An aspartate on a surface loop of inorganic pyrophosphatase from Cyanobacteriota offers a binder both a charged side chain and a backbone to hydrogen-bond with. The starting nanobody meets this loop with its framework and nearby residues, while its CDR3 reaches into a neighbouring patch of charged and aromatic side chains.

The target sequence is: MDLSRLSPSPSSGLVNLLVEIPAGSRNKYRFSHSTGLMVLDRVLHSSIRYPFDYGFVPNTLAADGSPLDAMVIMAEPTYAGCLIRARPIGLLELKDNNVDDAKLLCVPDADPGQREIHSIRQIAPAQLEEVAEFFRTCRSFEGRSIEVSGWRDAGSVPALLDQCIQAAN

The starting nanobody is: QVQLVESGGGLVQPGGSLRLSCVASGFTVSDYPMNWFRQAPGKEREFVAGVRSYDGRTYYADSVKGRFTVSRDDAKNTVYLQMNSLKPEDTGVYYCKRVDSDPLYSLWGQGTQVTVSS

Predicted starting complex, target first:
Amino acid sequence: MDLSRLSPSPSSGLVNLLVEIPAGSRNKYRFSHSTGLMVLDRVLHSSIRYPFDYGFVPNTLAADGSPLDAMVIMAEPTYAGCLIRARPIGLLELKDNNVDDAKLLCVPDADPGQREIHSIRQIAPAQLEEVAEFFRTCRSFEGRSIEVSGWRDAGSVPALLDQCIQAAN
Amino acid sequence: QVQLVESGGGLVQPGGSLRLSCVASGFTVSDYPMNWFRQAPGKEREFVAGVRSYDGRTYYADSVKGRFTVSRDDAKNTVYLQMNSLKPEDTGVYYCKRVDSDPLYSLWGQGTQVTVSS
């Protein structure tokens, strides 16, 4: 697997997302650039299960020095190393020890059941609350200062994505 | 057993230099992006400089470009921040961070104080 040839955005309105943590998994995988393989990075704390597929957009650099993180609402989990063409519908803003952090919320482009979803305004508020509460719960296990600032709609995504693509160059 | 310990902070005059160290335990430092952040009193932590996990590419905040250099010594499992031409606005607590996409496992050190004053 060679991520260096992937565009972060394969076409207007879409991103490529590499899955590191499938929904429901306790295993965190990491892409190893030196071997080109997904490797088991660690087993997550037993009380933590991701309610969505979670990974990153290749060839981006966020303000915290990592690739831009993304979440995908899936009817059924994928697998570690799965590449998903995903449509961002918004982003979640948080602070980790007073450092701004943003995570895209996406739907899979290949799911005909979600074809008409382009905005977090089309997602049930309870589902958005579940996503936000998942990250708040992380704070209690680590003794860390994680603060969920709120949601931004799809219109905020292009500026963030462009910044992260440009920073990776 | 997984931890980051920063050292090398202190009091220095404007125009001076300091070298910070971040010693990693319980993991291999080259396997993760490793970043330096700083925080002045009453302000948010801000990114300073970092080194990418596999190829060692370095990157810097605009405010420190040309003055600060980040490096990684894999044999000592340590990340360094060489700070030259220090200014009073560089004053703050400097933190080392192991970057992780999983928020439960992002790791911060305890910090080391840098004070730049006459």

All structures and effects on binding here are a prediction model's estimates, and none has been measured. Numbering is sequential along each chain, not an antibody scheme. Substitutions are always in the binder, and each variant is compared with the baseline, the best design up to that point.

We begin with R57->T + S101->Y + P103->A + L104->W. In CDR2, R57 hydrogen-bonds to the backbone of target A168; in CDR3, S101 bonds to target E20 and Y54, while P103 and L104 rest on target F135 and C138. The variant underperforms in silico. The model cannot place it reliably, so contacts offer no explanation.

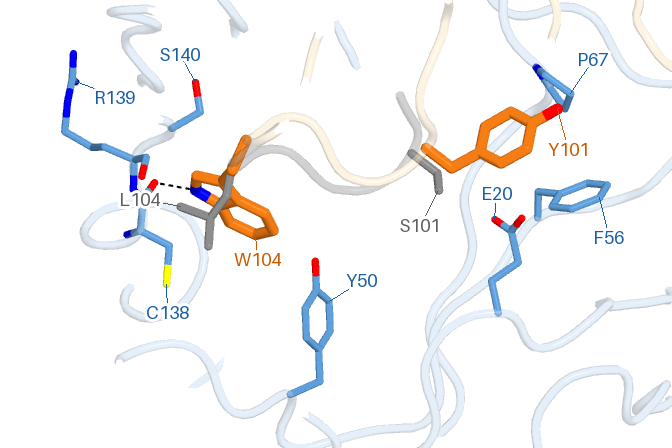
L104->W and S101->Y near target E20, Y50 and C138, with old side chains gray, new ones orange and target residues blue. Only one of the repeated predictions is pictured each time, with dashes for its possible hydrogen bonds; the text goes by what most predictions agree on, which may be fewer bonds.

S101->I + Y105->F + S106->N alters CDR3, where S101 bonds to target E20, Y105 lies against target R42 and L44, and S106 grazes target D96. By the model, this variant is far more likely to bind, and it becomes the baseline. I101 packs against target Y54, G55 and D69, with backbone hydrogen bonds to Y54 and K103. F105 adds contact with target K28, and N106 bonds to target D96. Fuller packing and a longer polar reach plausibly both help, though their shares are unknown.

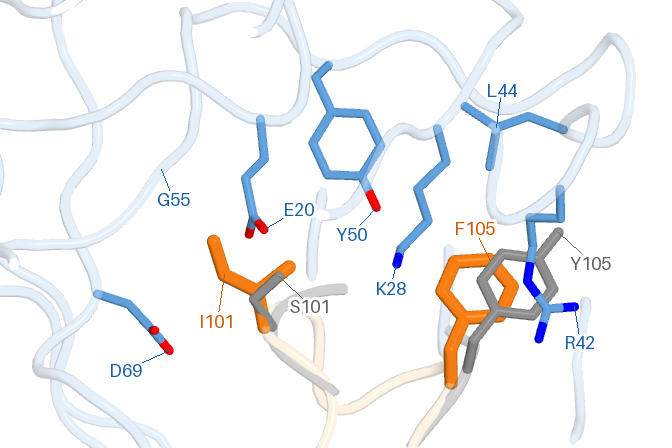
S101->I and Y105->F beside target E20, K28, R42, G55 and D69.

In V99->K + D100->Y, the CDR3 valine only brushes target D64 and S66, while the aspartate forms a salt bridge with target K28 close to the like-charged D41. The result underperforms badly in silico. No dependable pose emerges; losing the salt bridge and adding bulk are both possible causes.

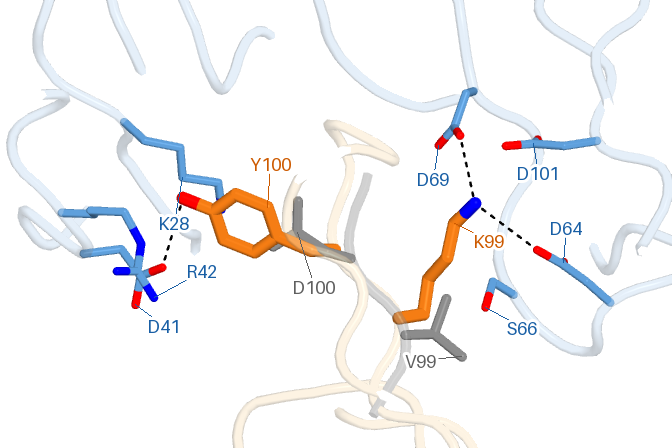
D100->Y and V99->K among target K28, D41, D64 and S66.

R52->H + R57->N + L104->S + F105->E spans two loops. R52 skims target L61, R57 bonds to the backbone of target A167 through N169, L104 packs on target R139 and R144, and F105 on target K28, R42 and L44. Binding is much less likely, by the model. E105 gains a salt bridge with target R42 but leaves L44, N57 has no stable partner, and S104 touches only target C138. The new charge pair apparently cannot repay those losses.

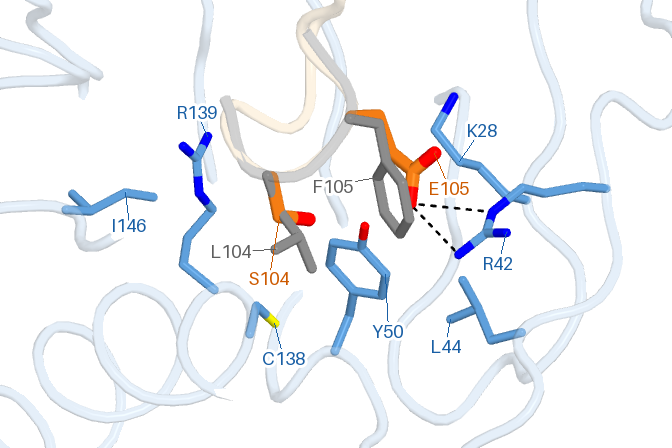
F105->E and L104->S with target R42, L44, C138 and R139.

D31->T + F105->P changes a CDR1 aspartate that bonds to target R30 and S34, along with the phenylalanine on target K28, R42 and L44. In silico it underperforms by a wide margin, with no trustworthy pose. Proline removes the aromatic ring and restricts the backbone, which may disturb CDR3, but T31 could also contribute.

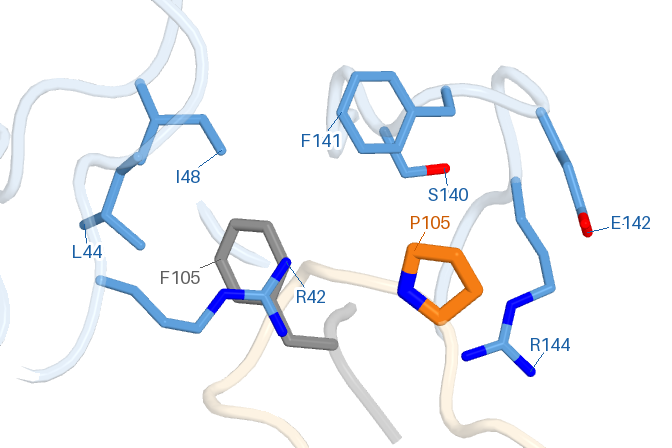
F105->P near target R42, L44 and F141.

N35->S + V99->P concerns the target's aspartate loop: binder N35 bonds to the backbone of D64, and binder V99 lightly touches D64 and S66. This pair outperforms the baseline in silico and is carried forward. S35 keeps the hydrogen bond, P99 packs against both loop residues, and binder W108 gains a bond to target D96. Proline may steady the base of CDR3, with the smaller serine leaving room.

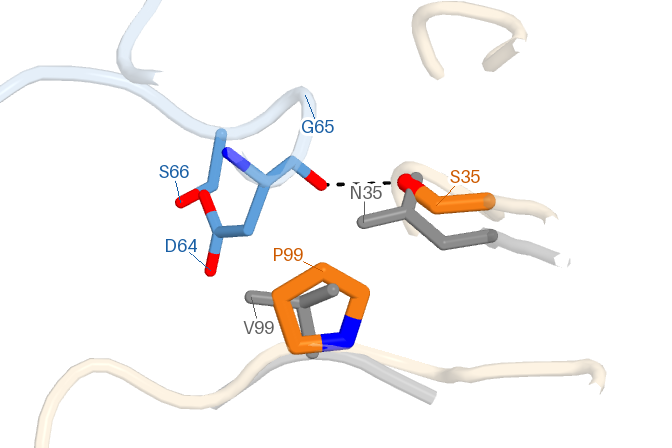
N35->S and V99->P against target D64, G65 and S66.

Next comes D31->S + S53->D + R57->K + Y59->L. D31 bonds through its backbone to target R30; in CDR2, S53 grazes target H33, R57 bonds to the backbone of target A168, and Y59 packs on target L61. The model rates the variant more likely to bind, making it the baseline. K57 now lies along target L61 and A168 and bonds to the backbone of N169, while the other substituted positions keep their contacts. Lysine's packing is a plausible, unisolated source of the gain.

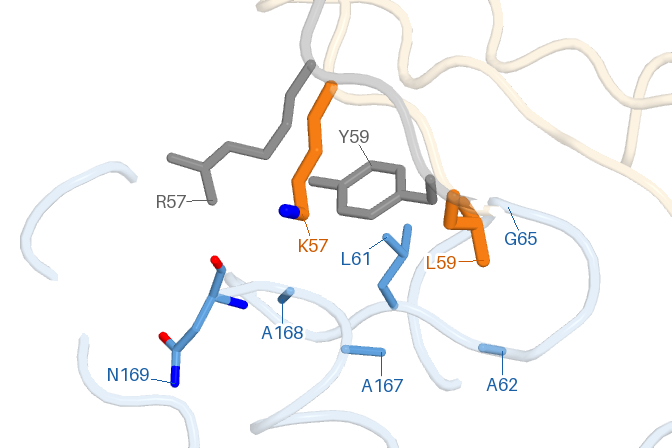
R57->K and Y59->L near target L61, A168 and N169.

K57->L + F105->Y replaces that lysine on target L61, A168 and N169, and the ring on target K28, R42 and L44. It performs about level in silico, so the baseline stays. L57 retains only target A168, and Y105 keeps target K28 and R42. Unless the effects cancel, neither the lysine's hydrogen bond nor the choice between these rings seems decisive.

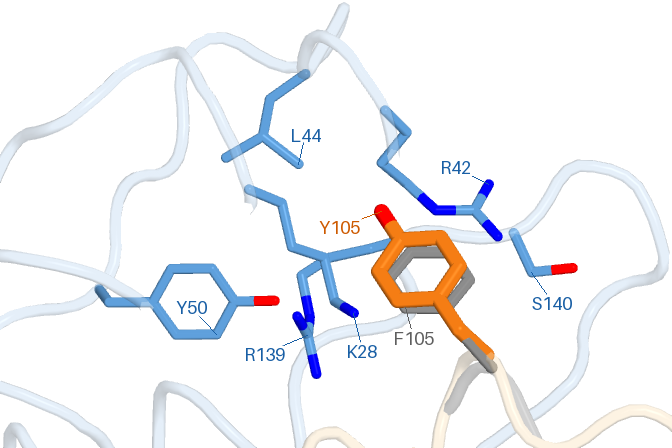
F105->Y beside target K28, R42 and L44.

With Y32->W + D100->F + D102->K, the starting contacts are polar: Y32 bonds to target R30, D100 pairs with target K28, and D102 bonds to target Y50 and pairs with R139. This variant is far less likely to bind, by the model, which settles on no reliable pose. Removing both acids and adding a lysine probably suits this basic patch poorly.

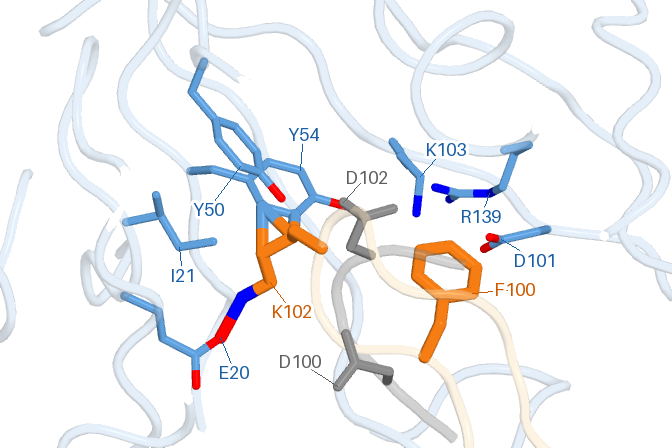
D102->K and D100->F among target Y50, Y54, K103 and R139.

L59->V + P103->L changes the leucine on target L61 and the proline nestled against target K103, F135 and I146. It strongly underperforms in silico. V59 still touches target L61, but L103 trades target F135 and I146 for R139 and R144, and binder I101 loses its backbone bond to target K103. Proline's compact ring may be holding the loop in register.

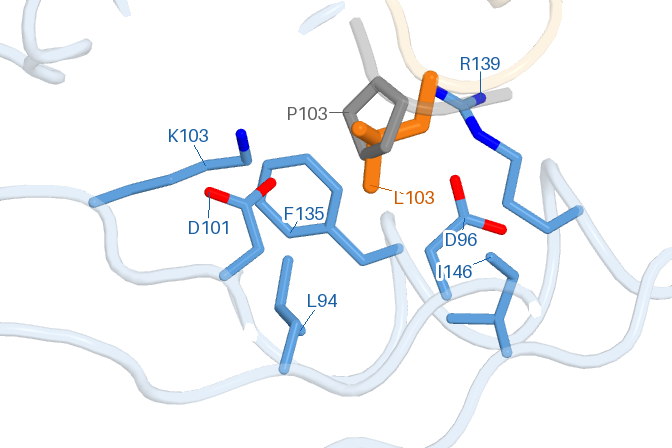
P103->L with target K103, F135, R139 and I146.

In L104->Q + N106->K, the leucine covers target R139, S140, R144 and I146, and the asparagine bonds to target D96. The model finds binding less likely. K106 forms salt bridges with target D96 and D101 but approaches the positive K103, Q104 touches only target C138, and binder D102 loses target R139. The lost packing and charge pair may outweigh the new bridges.

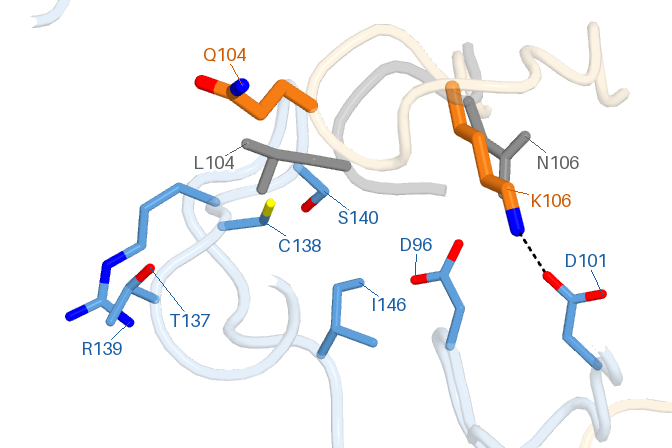
L104->Q and N106->K near target D96, D101, C138 and R139.

K57->L + L59->F + D102->L puts hydrophobic residues where K57 meets target A168 and N169, L59 meets target L61, and D102 engages target Y50 and R139. The variant underperforms in silico. L57 makes only glancing contact, F59 reaches target D64 and G65, and L102 packs widely, including on target I21, Y50 and F134. That extra surface may not replace the aspartate's hydrogen bond and salt bridge.

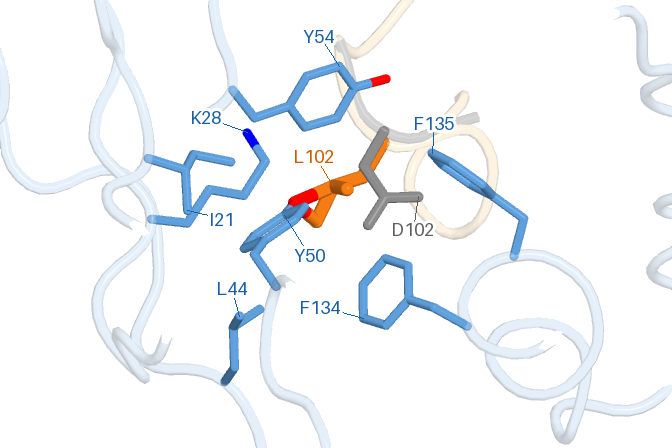
D102->L among target I21, K28, Y50, Y54 and F134.

P99->I + P103->Y exchanges both CDR3 prolines, one on target D64 and S66, the other on target K103, F135 and I146. By the model, it is much less likely to bind. Y103 makes extensive contacts, including hydrogen bonds to target D101 and K103, but I99 and framework F37 both lose target D64. The large ring may shift the whole binder, or CDR3 may miss its rigidity.

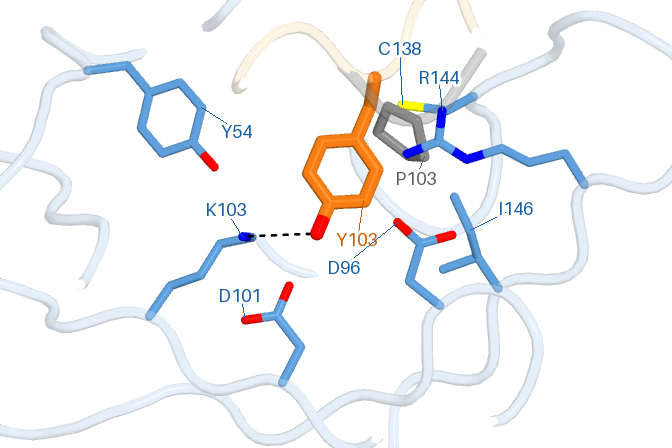
P103->Y near target D96, D101, K103 and I146, with the old binder laid onto the new pose.

D102->Q + P103->V alters neighbours: the aspartate on target Y50 and R139, and the proline on target K103, F135 and I146. The pair underperforms heavily in silico. V103 keeps the proline's partners and Q102 still bonds to target Y50, but the salt bridge to R139 disappears, as does binder L104's packing there. Charge and backbone shape may matter more than similar size.

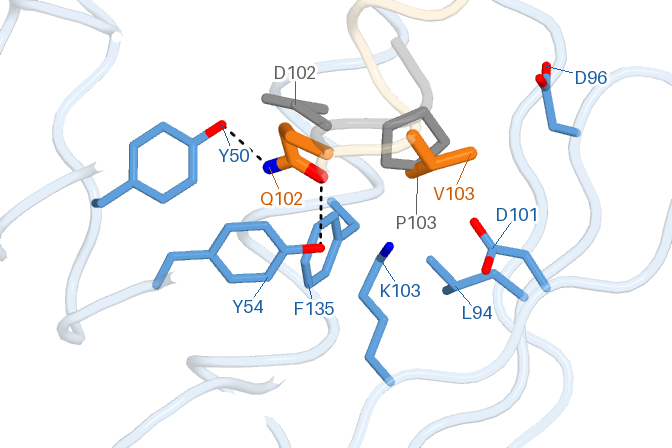
P103->V and D102->Q with target Y50, Y54, K103 and F135.

S35->N + K57->R + I101->S + P103->S restores three starting residues and replaces a proline. Beforehand, S35 bonds to target D64, K57 to target N169, I101 packs on target Y54, G55 and D69, and P103 on target K103, F135 and I146. Binding becomes far less likely, by the model. N35 and R57 still bond to target backbone, while S101 bonds to target K28 and S103 to target D101 and K103. These polar contacts seem a poor exchange for the packing.

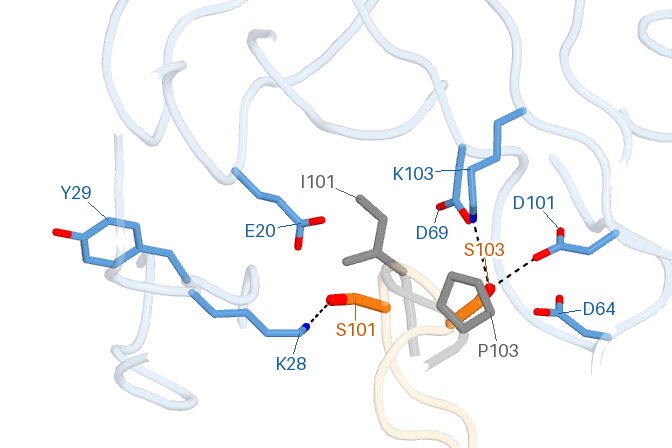
P103->S and I101->S near target K28, D69, D101 and K103.

D102->E + L104->Q lengthens the acid paired with target R139 and replaces the leucine spanning target R139 to I146. This variant underperforms the baseline in silico. E102 keeps the bond to target Y50 but not the salt bridge, and Q104 meets target C138 and R139 while losing R144 and I146. Keeping the charge may be insufficient when its reach changes, though the glutamine could equally be responsible.

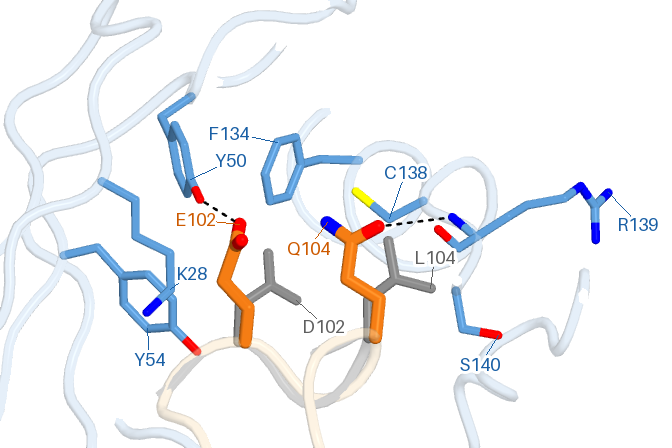
L104->Q and D102->E beside target Y50, C138, R139 and S140.

L59->D + N106->E places acids where L59 packs on target L61 and N106 bonds to target D96. The model judges it much less likely to bind. D59 sets a charge against the target leucine, E106 sits near the like-charged target D96, and binder W108 loses its bond there. Repulsion and the cost of burying charge are likely reasons.

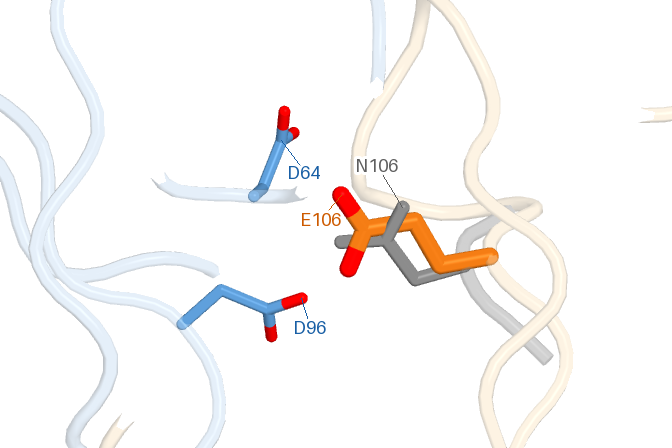
N106->E near target D64 and D96.

The best design carries D31->S + N35->S + S53->D + R57->K + Y59->L + V99->P + S101->I + Y105->F + S106->N. It far outperforms the start in silico, with a confidently predicted interface.

Its sequence is: QVQLVESGGGLVQPGGSLRLSCVASGFTVSSYPMSWFRQAPGKEREFVAGVRDYDGKTLYADSVKGRFTVSRDDAKNTVYLQMNSLKPEDTGVYYCKRPDIDPLFNLWGQGTQVTVSS

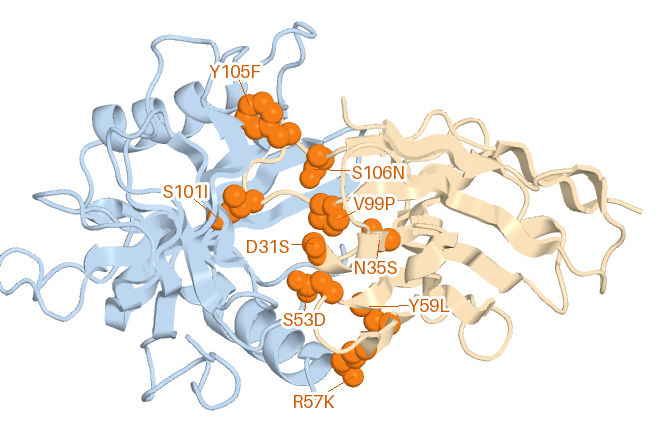
The whole final complex, with the target pale blue, the binder pale orange and side chains that differ from the start as orange spheres.

The predictions favor a CDR3 of closely fitted side chains, although substitutions always came in groups, so each preference is an inference. On the binder, they favor proline at 99 against target D64 and S66, isoleucine at 101 against target Y54, proline at 103 against target F135 and I146, leucine at 104 along target R139 and R144, and an aromatic ring at 105 over target K28 and R42. Aspartates at 100 and 102 suit target K28 and R139, and a neutral amide at 106 suits target D96.

Around that core, the favored design holds target D64 with binder S35, F37, F47 and K97, and covers target L61 with L59, while position 57 appears to accept lysine or leucine. The predictions argue against acids facing target D96 or L61, polar replacements at 101 and 104, and giving up the CDR3 prolines or aspartates, even for residues that touch more of the target.